# Mutating a nanobody against a bacterial MmcQ/YjbR protein

The starting design is a nanobody modelled against an acidic helix and neighbouring loop of a bacterial MmcQ/YjbR family DNA-binding protein. All structures and outcomes here are computed, not measured.

Target: MNKKELIDFCLSLGPTFADTPFAKMEKGQPTVVMRHLKNKKSFAYISEREGRVNIAIKQKPEIAIELRDFFADINPAFHMNKTHWNDVLLGGDVADEQVCKMVEQSYDLIKPKR

Starting design: QVQLQESGGGLVQPGGSLRLSCAASGFTFKDYSMSWVRQAPGEGREWVSYIGKSGSFTYYADSVKGRFTIARDNVKNTLYLLMDSLKSDDTAVYYCARLARGTKNGTNLENYDVWGQGTQVTVSS

Computed backbone of the complex, before any changes:
């Protein structure tokens, strides 16, 4: 799964949009922030690291820790609250199906109240 | 003594169901992630399924997804594998295994430091 495919998947989850709030400050490819349309809250940060796609996503604390224990390419998020946020590096031991499940979980955790 | 002891194996027809149990003793079971691993005749060991310490995260090999369910009971110190829709390809000795602390990559069998003796599952028509 490449960066474009990952962004398209995030957009398919519901009323969402992407922006690049750090583009002017970043060297190389900009970080893409995936947000709920209604509340503008971010549920994913998509970036590139040494030629690999990275996505930061939110999880319930117990699941976040257990994912890190199982997957070599899942680690505490560098720029986010480490209790809930993981960095997921694509192209390694995390299958695309699992990446999609974790993105859906992050989307659901952050979705707006009615 | 640190021990894992599997039970519940047996002979079953294709399409049948079976529940494996693994009793843990001699260590704090709830502090360890666990896996089921199987070995078919003449084959190497194949990782089957993984469960995190609390049971909140589970993961499955593609060959068993949708048919097998891993579970744990941290009060009874027991690991389970519920196997449905069994096929002849599922014939193997099934082992429970404890993930060593401070390791990652739960499909890498070298990261498991305690193994049970195994229980035979045979699926034959």

Numbering runs sequentially along each chain, without an antibody scheme. Residues belong to the binder unless marked as the target's.

Trp47, Tyr50, Phe57, Tyr59 and Thr107 surround target Phe70. The CDR2 loop meets target Glu62, Glu66 and Asp69, while CDR3 hydrogen-bonds to the backbone around target Phe70. In the framework, Lys65 forms a salt bridge with target Glu97, which also lies near the binder's like-charged Asp62.

Each mutant is made from the working design, the best so far, and compared with it.

## Serine 54 to aspartate

Problem. Ser54 hydrogen-bonds to target Glu66 through both backbone and side chain. How does aspartate compare?

Solution. The mutation is predicted to be harmful. Both bonds disappear, and Asp54 puts a negative charge beside target Glu66, probably repelling it.

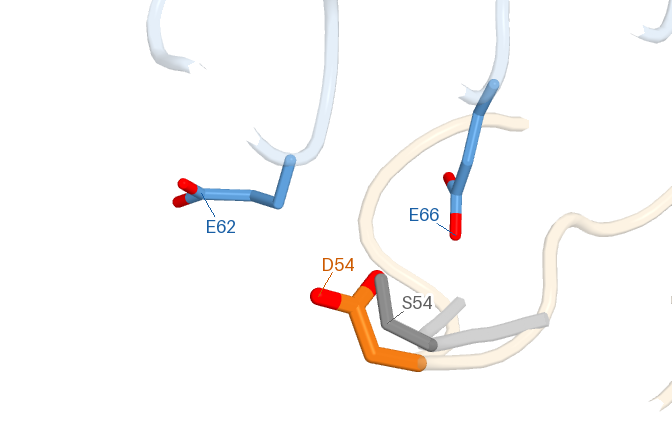
Serine 54 to aspartate near target Glu62 and Glu66, with the old side chain gray, the new orange and target residues blue. In every panel, a dashed line is a polar contact in that particular model; the text goes by what most predictions agree on, which may be fewer bonds.

## Asparagine 105 to glycine, leucine 109 to valine

Problem. Asn105 bonds backbone to backbone with target Phe70; Leu109 has no lasting contact. What does shortening both do?

Solution. The pair is predicted to be harmless, but is not kept. Gly105 preserves the bond, which needs no side chain, and Val109 stays off the target. Elsewhere, Ser56 settles against target Glu62.

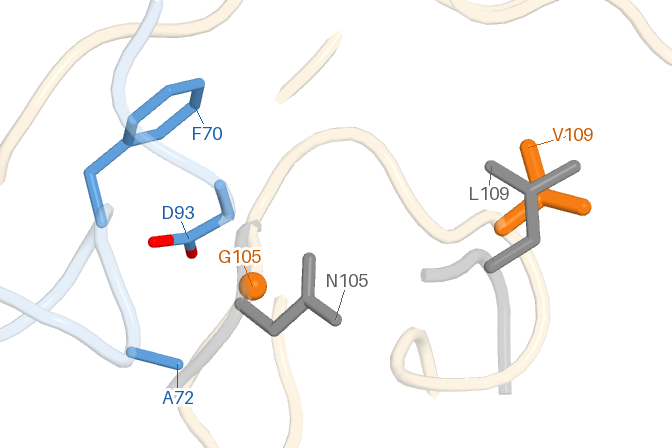
Asparagine 105 to glycine and leucine 109 to valine, with target Phe70, Ala72 and Asp93.

## Glycine 106 to leucine

Problem. Gly106 also bonds to the backbone of target Phe70. What happens with leucine here?

Solution. The modelled interface deteriorates sharply, and no reliable pose emerges. Such a close backbone approach probably leaves little room for a side chain.

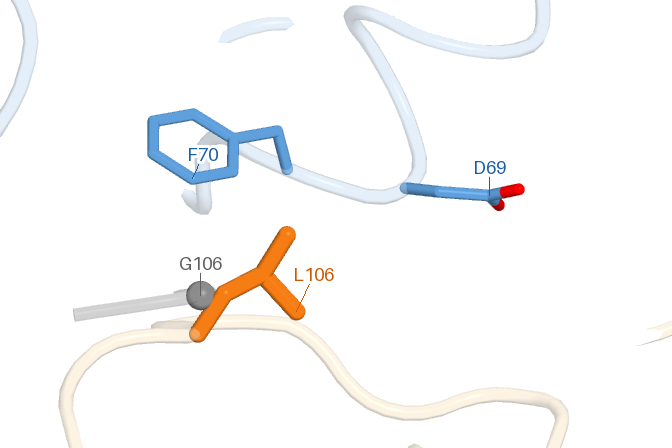
Glycine 106 to leucine, with target Asp69 and Phe70.

## Serine 54 to arginine, serine 56 to alanine

Problem. Ser54 hydrogen-bonds to target Glu66, and Ser56 to target Glu62. What follows from replacing both?

Solution. The mutant is predicted to strengthen binding and becomes the working design. Arg54 lies against target Glu62 and forms a salt bridge with it, while Ala56 nestles among target Glu62, Ile63 and Glu66. Both backbones bond to target Glu66, and Lys104 switches a hydrogen bond from target Phe71 to target Asn75. Charge pairing and packing may both contribute.

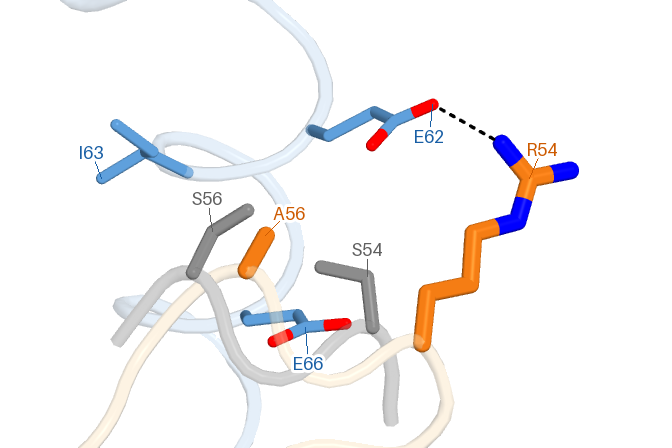
Serine 54 to arginine and serine 56 to alanine, with target Glu62, Ile63 and Glu66.

## Tyrosine 50 to valine, phenylalanine 57 to isoleucine

Problem. Tyr50 touches target Phe70; Phe57 spans target Glu66, Leu67, Phe70 and Phe71. How do aliphatic replacements fare?

Solution. The mutant scores far below the working design. Both still reach target Phe70, but Ile57 misses target Phe71, Trp47 loses its contact, and Arg54 loses its salt bridge. Despite new packing by Arg54 and Lys104, the smaller side chains probably cover this hydrophobic patch less well.

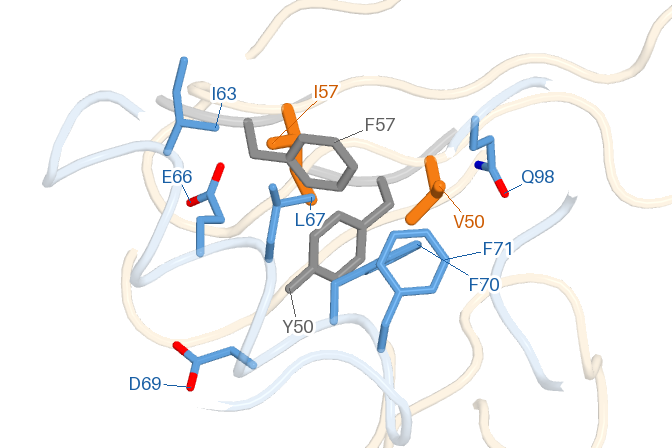
Tyrosine 50 to valine and phenylalanine 57 to isoleucine, with target Leu67, Phe70 and Phe71.

## Lysine 53 to alanine

Problem. Lys53 forms a salt bridge with target Asp69, and its backbone bonds to target Glu66. What does trimming it do?

Solution. Predicted binding is about unchanged, so Lys53 stays. Ala53 keeps the backbone bond, the salt bridges at 53 and 54 vanish, and Lys104 switches back to target Phe71. Asp62 no longer sits close to target Glu97, perhaps offsetting the losses.

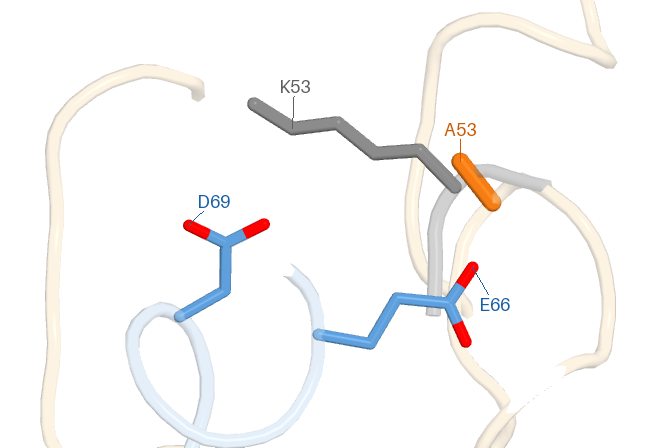
Lysine 53 to alanine, with target Glu66 and Asp69.

## Lysine 104 and glycine 106 to tryptophan

Problem. Lys104 hydrogen-bonds to target Arg68, Ile74 and Asn75 and rests on target Phe71 and Ala72. Gly106 bonds to target Phe70. What do two tryptophans bring?

Solution. They are strongly disfavored by the calculation, which cannot place the binder with confidence. Losing lysine's amino group and crowding position 106 are both plausible causes.

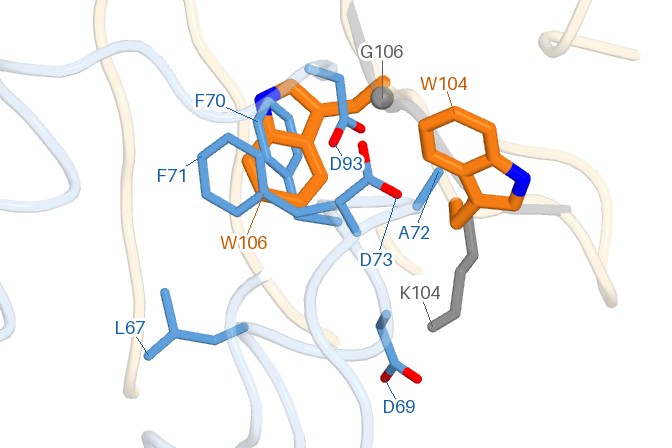
Lysine 104 and glycine 106 to tryptophan, overlaid on the earlier pose, with target Phe70, Phe71 and Ala72.

## Phenylalanine 57 to asparagine, glycine 106 to isoleucine

Problem. Phe57 covers the target's hydrophobic patch, and Gly106 meets its backbone at Phe70. How does this pair fare?

Solution. It is predicted to weaken binding greatly, leaving the pose uncertain. Asparagine is a polar substitute for an oily ring, though the earlier leucine result suggests that bulk at 106 could suffice.

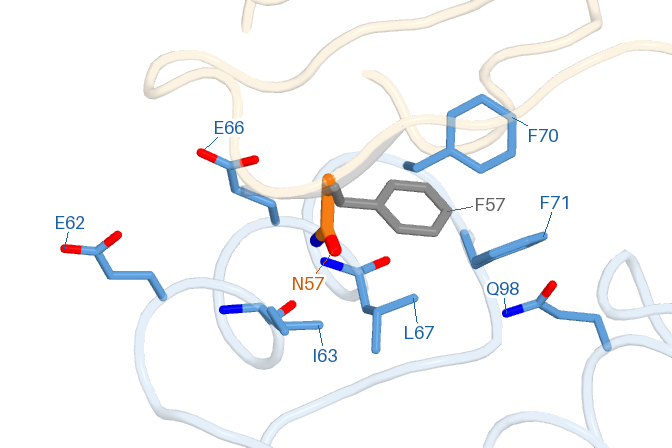
Phenylalanine 57 to asparagine, overlaid on the earlier pose, with target Leu67, Phe70 and Phe71.

## Glycine 52 to serine, glutamate 110 to glycine

Problem. Gly52 grazes target Glu66, and Glu110 makes no persistent contact. Do these mutations matter?

Solution. Together they are predicted to be very harmful, with no dependable pose. Serine might crowd CDR2, or glycine might loosen CDR3; the contacts do not settle it.

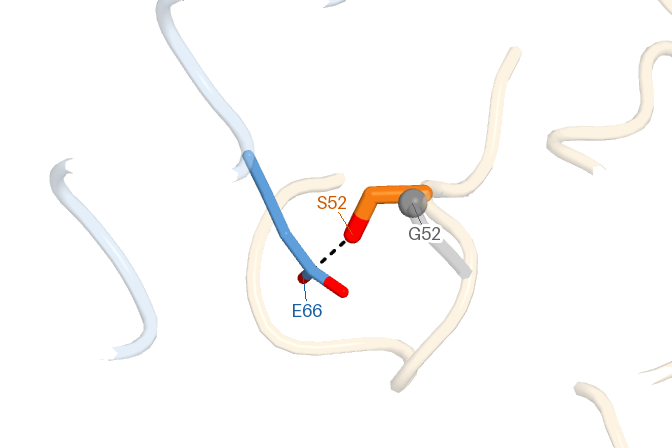
Glycine 52 to serine, with target Glu66.

## Glycine 52 to tyrosine, arginine 54 to leucine

Problem. Gly52 sits at the edge of target Glu66, while Arg54 pairs with target Glu62. What do more hydrophobic residues do?

Solution. The mutant scores far below the working design and finds no convincing placement. Leucine cannot form the salt bridge, and position 52 may lack room for a side chain.

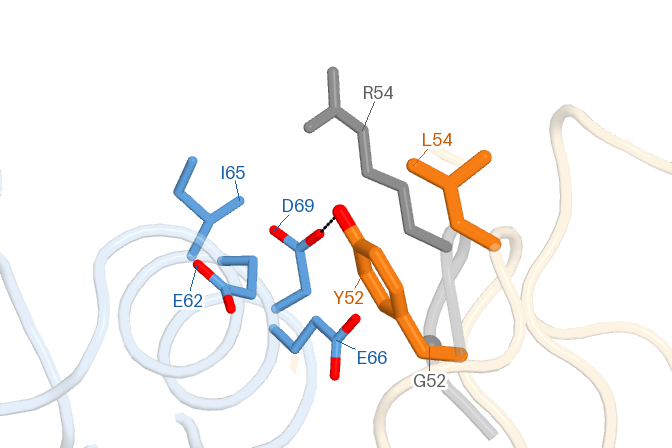
Glycine 52 to tyrosine and arginine 54 to leucine, with target Glu62, Glu66 and Asp69.

## Leucine 99 to lysine, asparagine 105 to arginine

Problem. Leu99 only brushes target Asp69, and Asn105 bonds to the backbone of target Phe70. What does adding positive charge do?

Solution. The modelled interface improves, and both mutations are carried forward. Lys99 hydrogen-bonds to the backbone of target Asp69. Arg105 keeps the backbone bond and leans on target Ala72, while Lys104 bonds to target Phe71 instead of target Asn75. Long, basic side chains probably suit this acidic surface, though their separate shares are unknown.

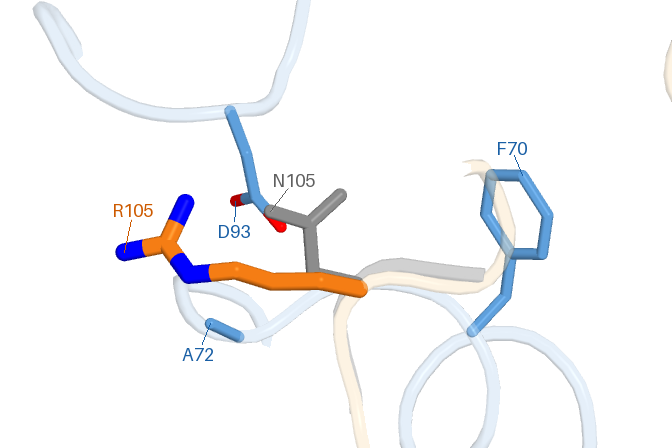
Asparagine 105 to arginine, with target Phe70, Ala72 and Asp93.

## Glutamate 110 to glycine

Problem. Glu110 still has no regular partner on the target. What does glycine do on its own?

Solution. It is predicted to be harmless and is not adopted. Gly110 gains no contact, and Arg54 loses its salt bridge. This points to Ser52 as the trouble in the earlier pair, although the working design has since changed.

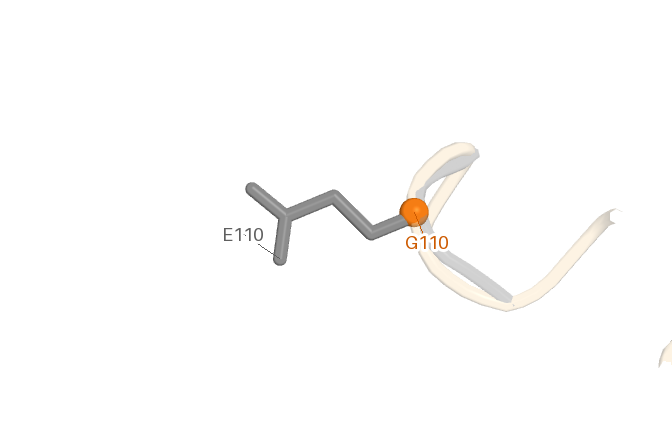
Glutamate 110 to glycine, with no target residue near enough to draw.

## Glycine 106 to aspartate

Problem. Gly106 retains its backbone bond to target Phe70. How does a short, charged side chain fare?

Solution. It is strongly disfavored by the calculation. The bond survives, but Thr107 leaves target Phe70, Lys104 loses its bond to target Phe71, and the Arg54 salt bridge breaks. As with leucine, the added side chain probably distorts the loop's fit.

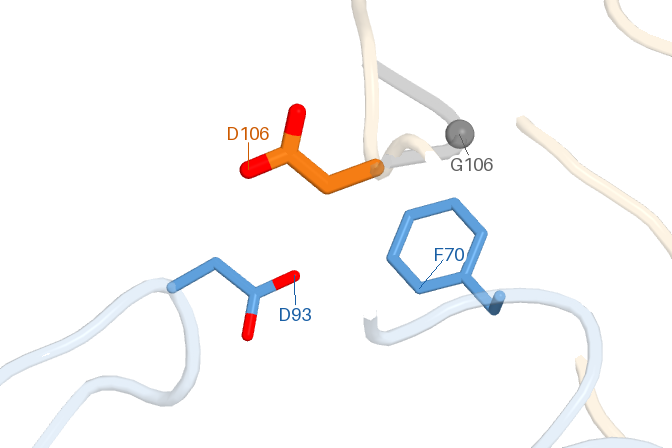
Glycine 106 to aspartate, with target Phe70 and Asp93.

## Lysine 53 to alanine, with Lys99 present

Problem. In the current working design, Lys53 makes only its backbone bond to target Glu66. What does alanine do here?

Solution. The mutation is now predicted to be helpful and joins the working design. Ala53 keeps the bond, the Gly55 backbone adds another to target Glu66, and Ser33 and Tyr50 hydrogen-bond to target Asp69. Lys99 may have made Lys53 redundant, so that removing it lets other groups close in. A neutral mutation can matter once its surroundings change.

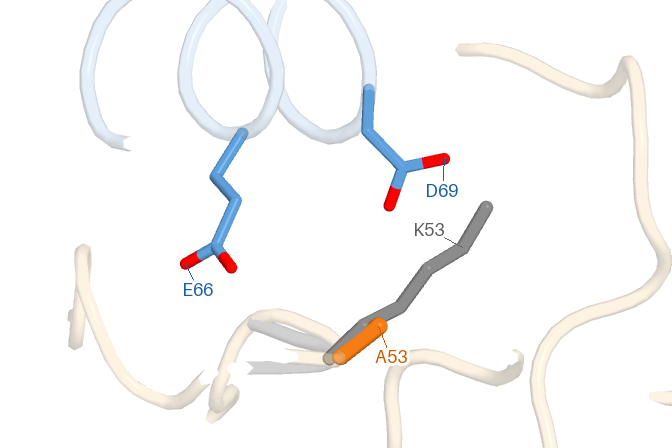
Lysine 53 to alanine, with target Glu66 and Asp69.

## Lysine 99 to histidine

Problem. Lys99 now lies against target Asp69, bonding to its backbone and forming a salt bridge. Can histidine substitute?

Solution. The mutant scores about level with the working design, which keeps Lys99. His99 scarcely reaches target Asp69, Ser33 and Tyr50 lose their bonds to it, and Phe57 stops packing against target Glu66. Lys104 gains packing on target Phe71, but the contacts do not explain why so little changes overall.

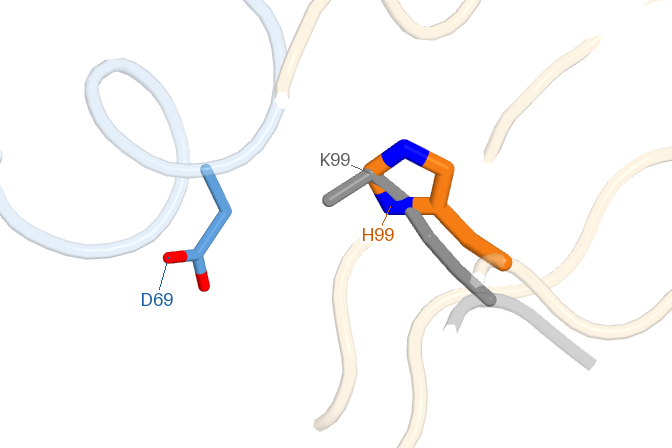
Lysine 99 to histidine, with target Asp69.

## Alanine 56 to glutamine, lysine 99 to glycine

Problem. Ala56 touches target Glu62 and Ile63 and bonds to target Glu66; Lys99 engages target Asp69. What if one grows and the other shrinks?

Solution. The modelled interface deteriorates greatly. Gln56 keeps alanine's contacts and adds packing on target Glu66, but Gly99 loses touch with the target, and the hydrogen bonds from Ser33, Tyr50 and Ala53 disappear. Emptying position 99 may leave a gap, though glutamine could share the blame.

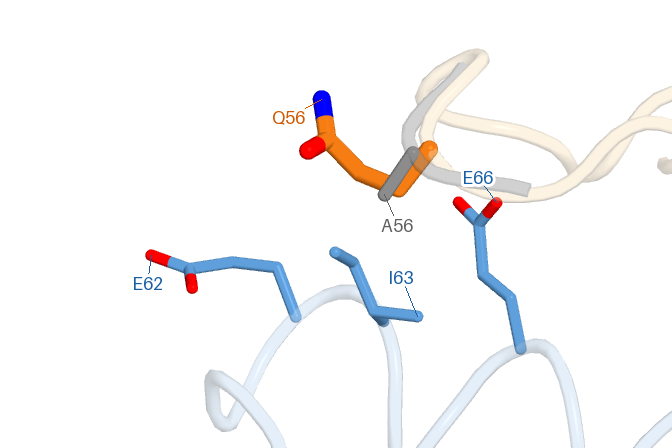
Alanine 56 to glutamine, with target Glu62, Ile63 and Glu66.

## The final design

The overall best design carries lysine 53 to alanine, serine 54 to arginine, serine 56 to alanine, leucine 99 to lysine and asparagine 105 to arginine. It scores far above the start, with a confidently predicted interface.

Final design: QVQLQESGGGLVQPGGSLRLSCAASGFTFKDYSMSWVRQAPGEGREWVSYIGARGAFTYYADSVKGRFTIARDNVKNTLYLLMDSLKSDDTAVYYCARKARGTKRGTNLENYDVWGQGTQVTVSS

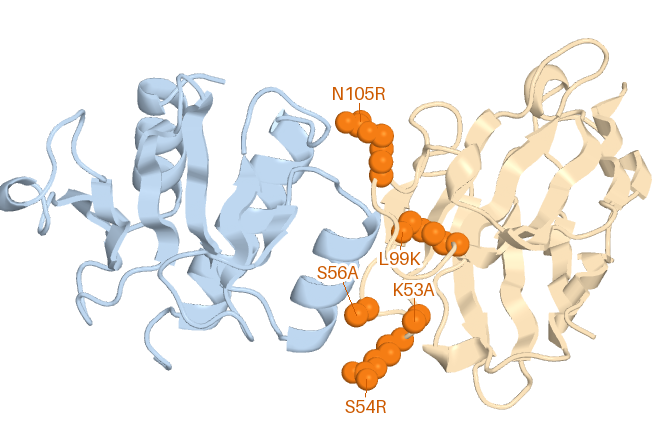
The final complex, with the target pale blue, the binder pale orange and side chains that differ from the start as orange spheres.

## What this target wants

The predictions favor an aromatic surround for target Phe70, supplied by Trp47, Tyr50, Phe57 and Tyr59. They also favor close backbone contact, with positions 53 to 57 bonding to target Glu66, and 105 and 106 to target Phe70. Lys104 ties into the adjoining target backbone.

Along the acidic helix, the favored arrangement is Arg54 with Ala56 near target Glu62, and Lys99 at target Asp69, where histidine is tolerated. Arg105 adds packing on target Ala72. With Lys99 and Arg105 present, alanine is preferred at 53. Positions 109 and 110 appear forgiving.

The calculations argue against replacing Gly106 or, probably, Gly52, placing aspartate at 54, and removing the rings at 50 and 57 together. Glycine at 99 combined with glutamine at 56 is also disfavored.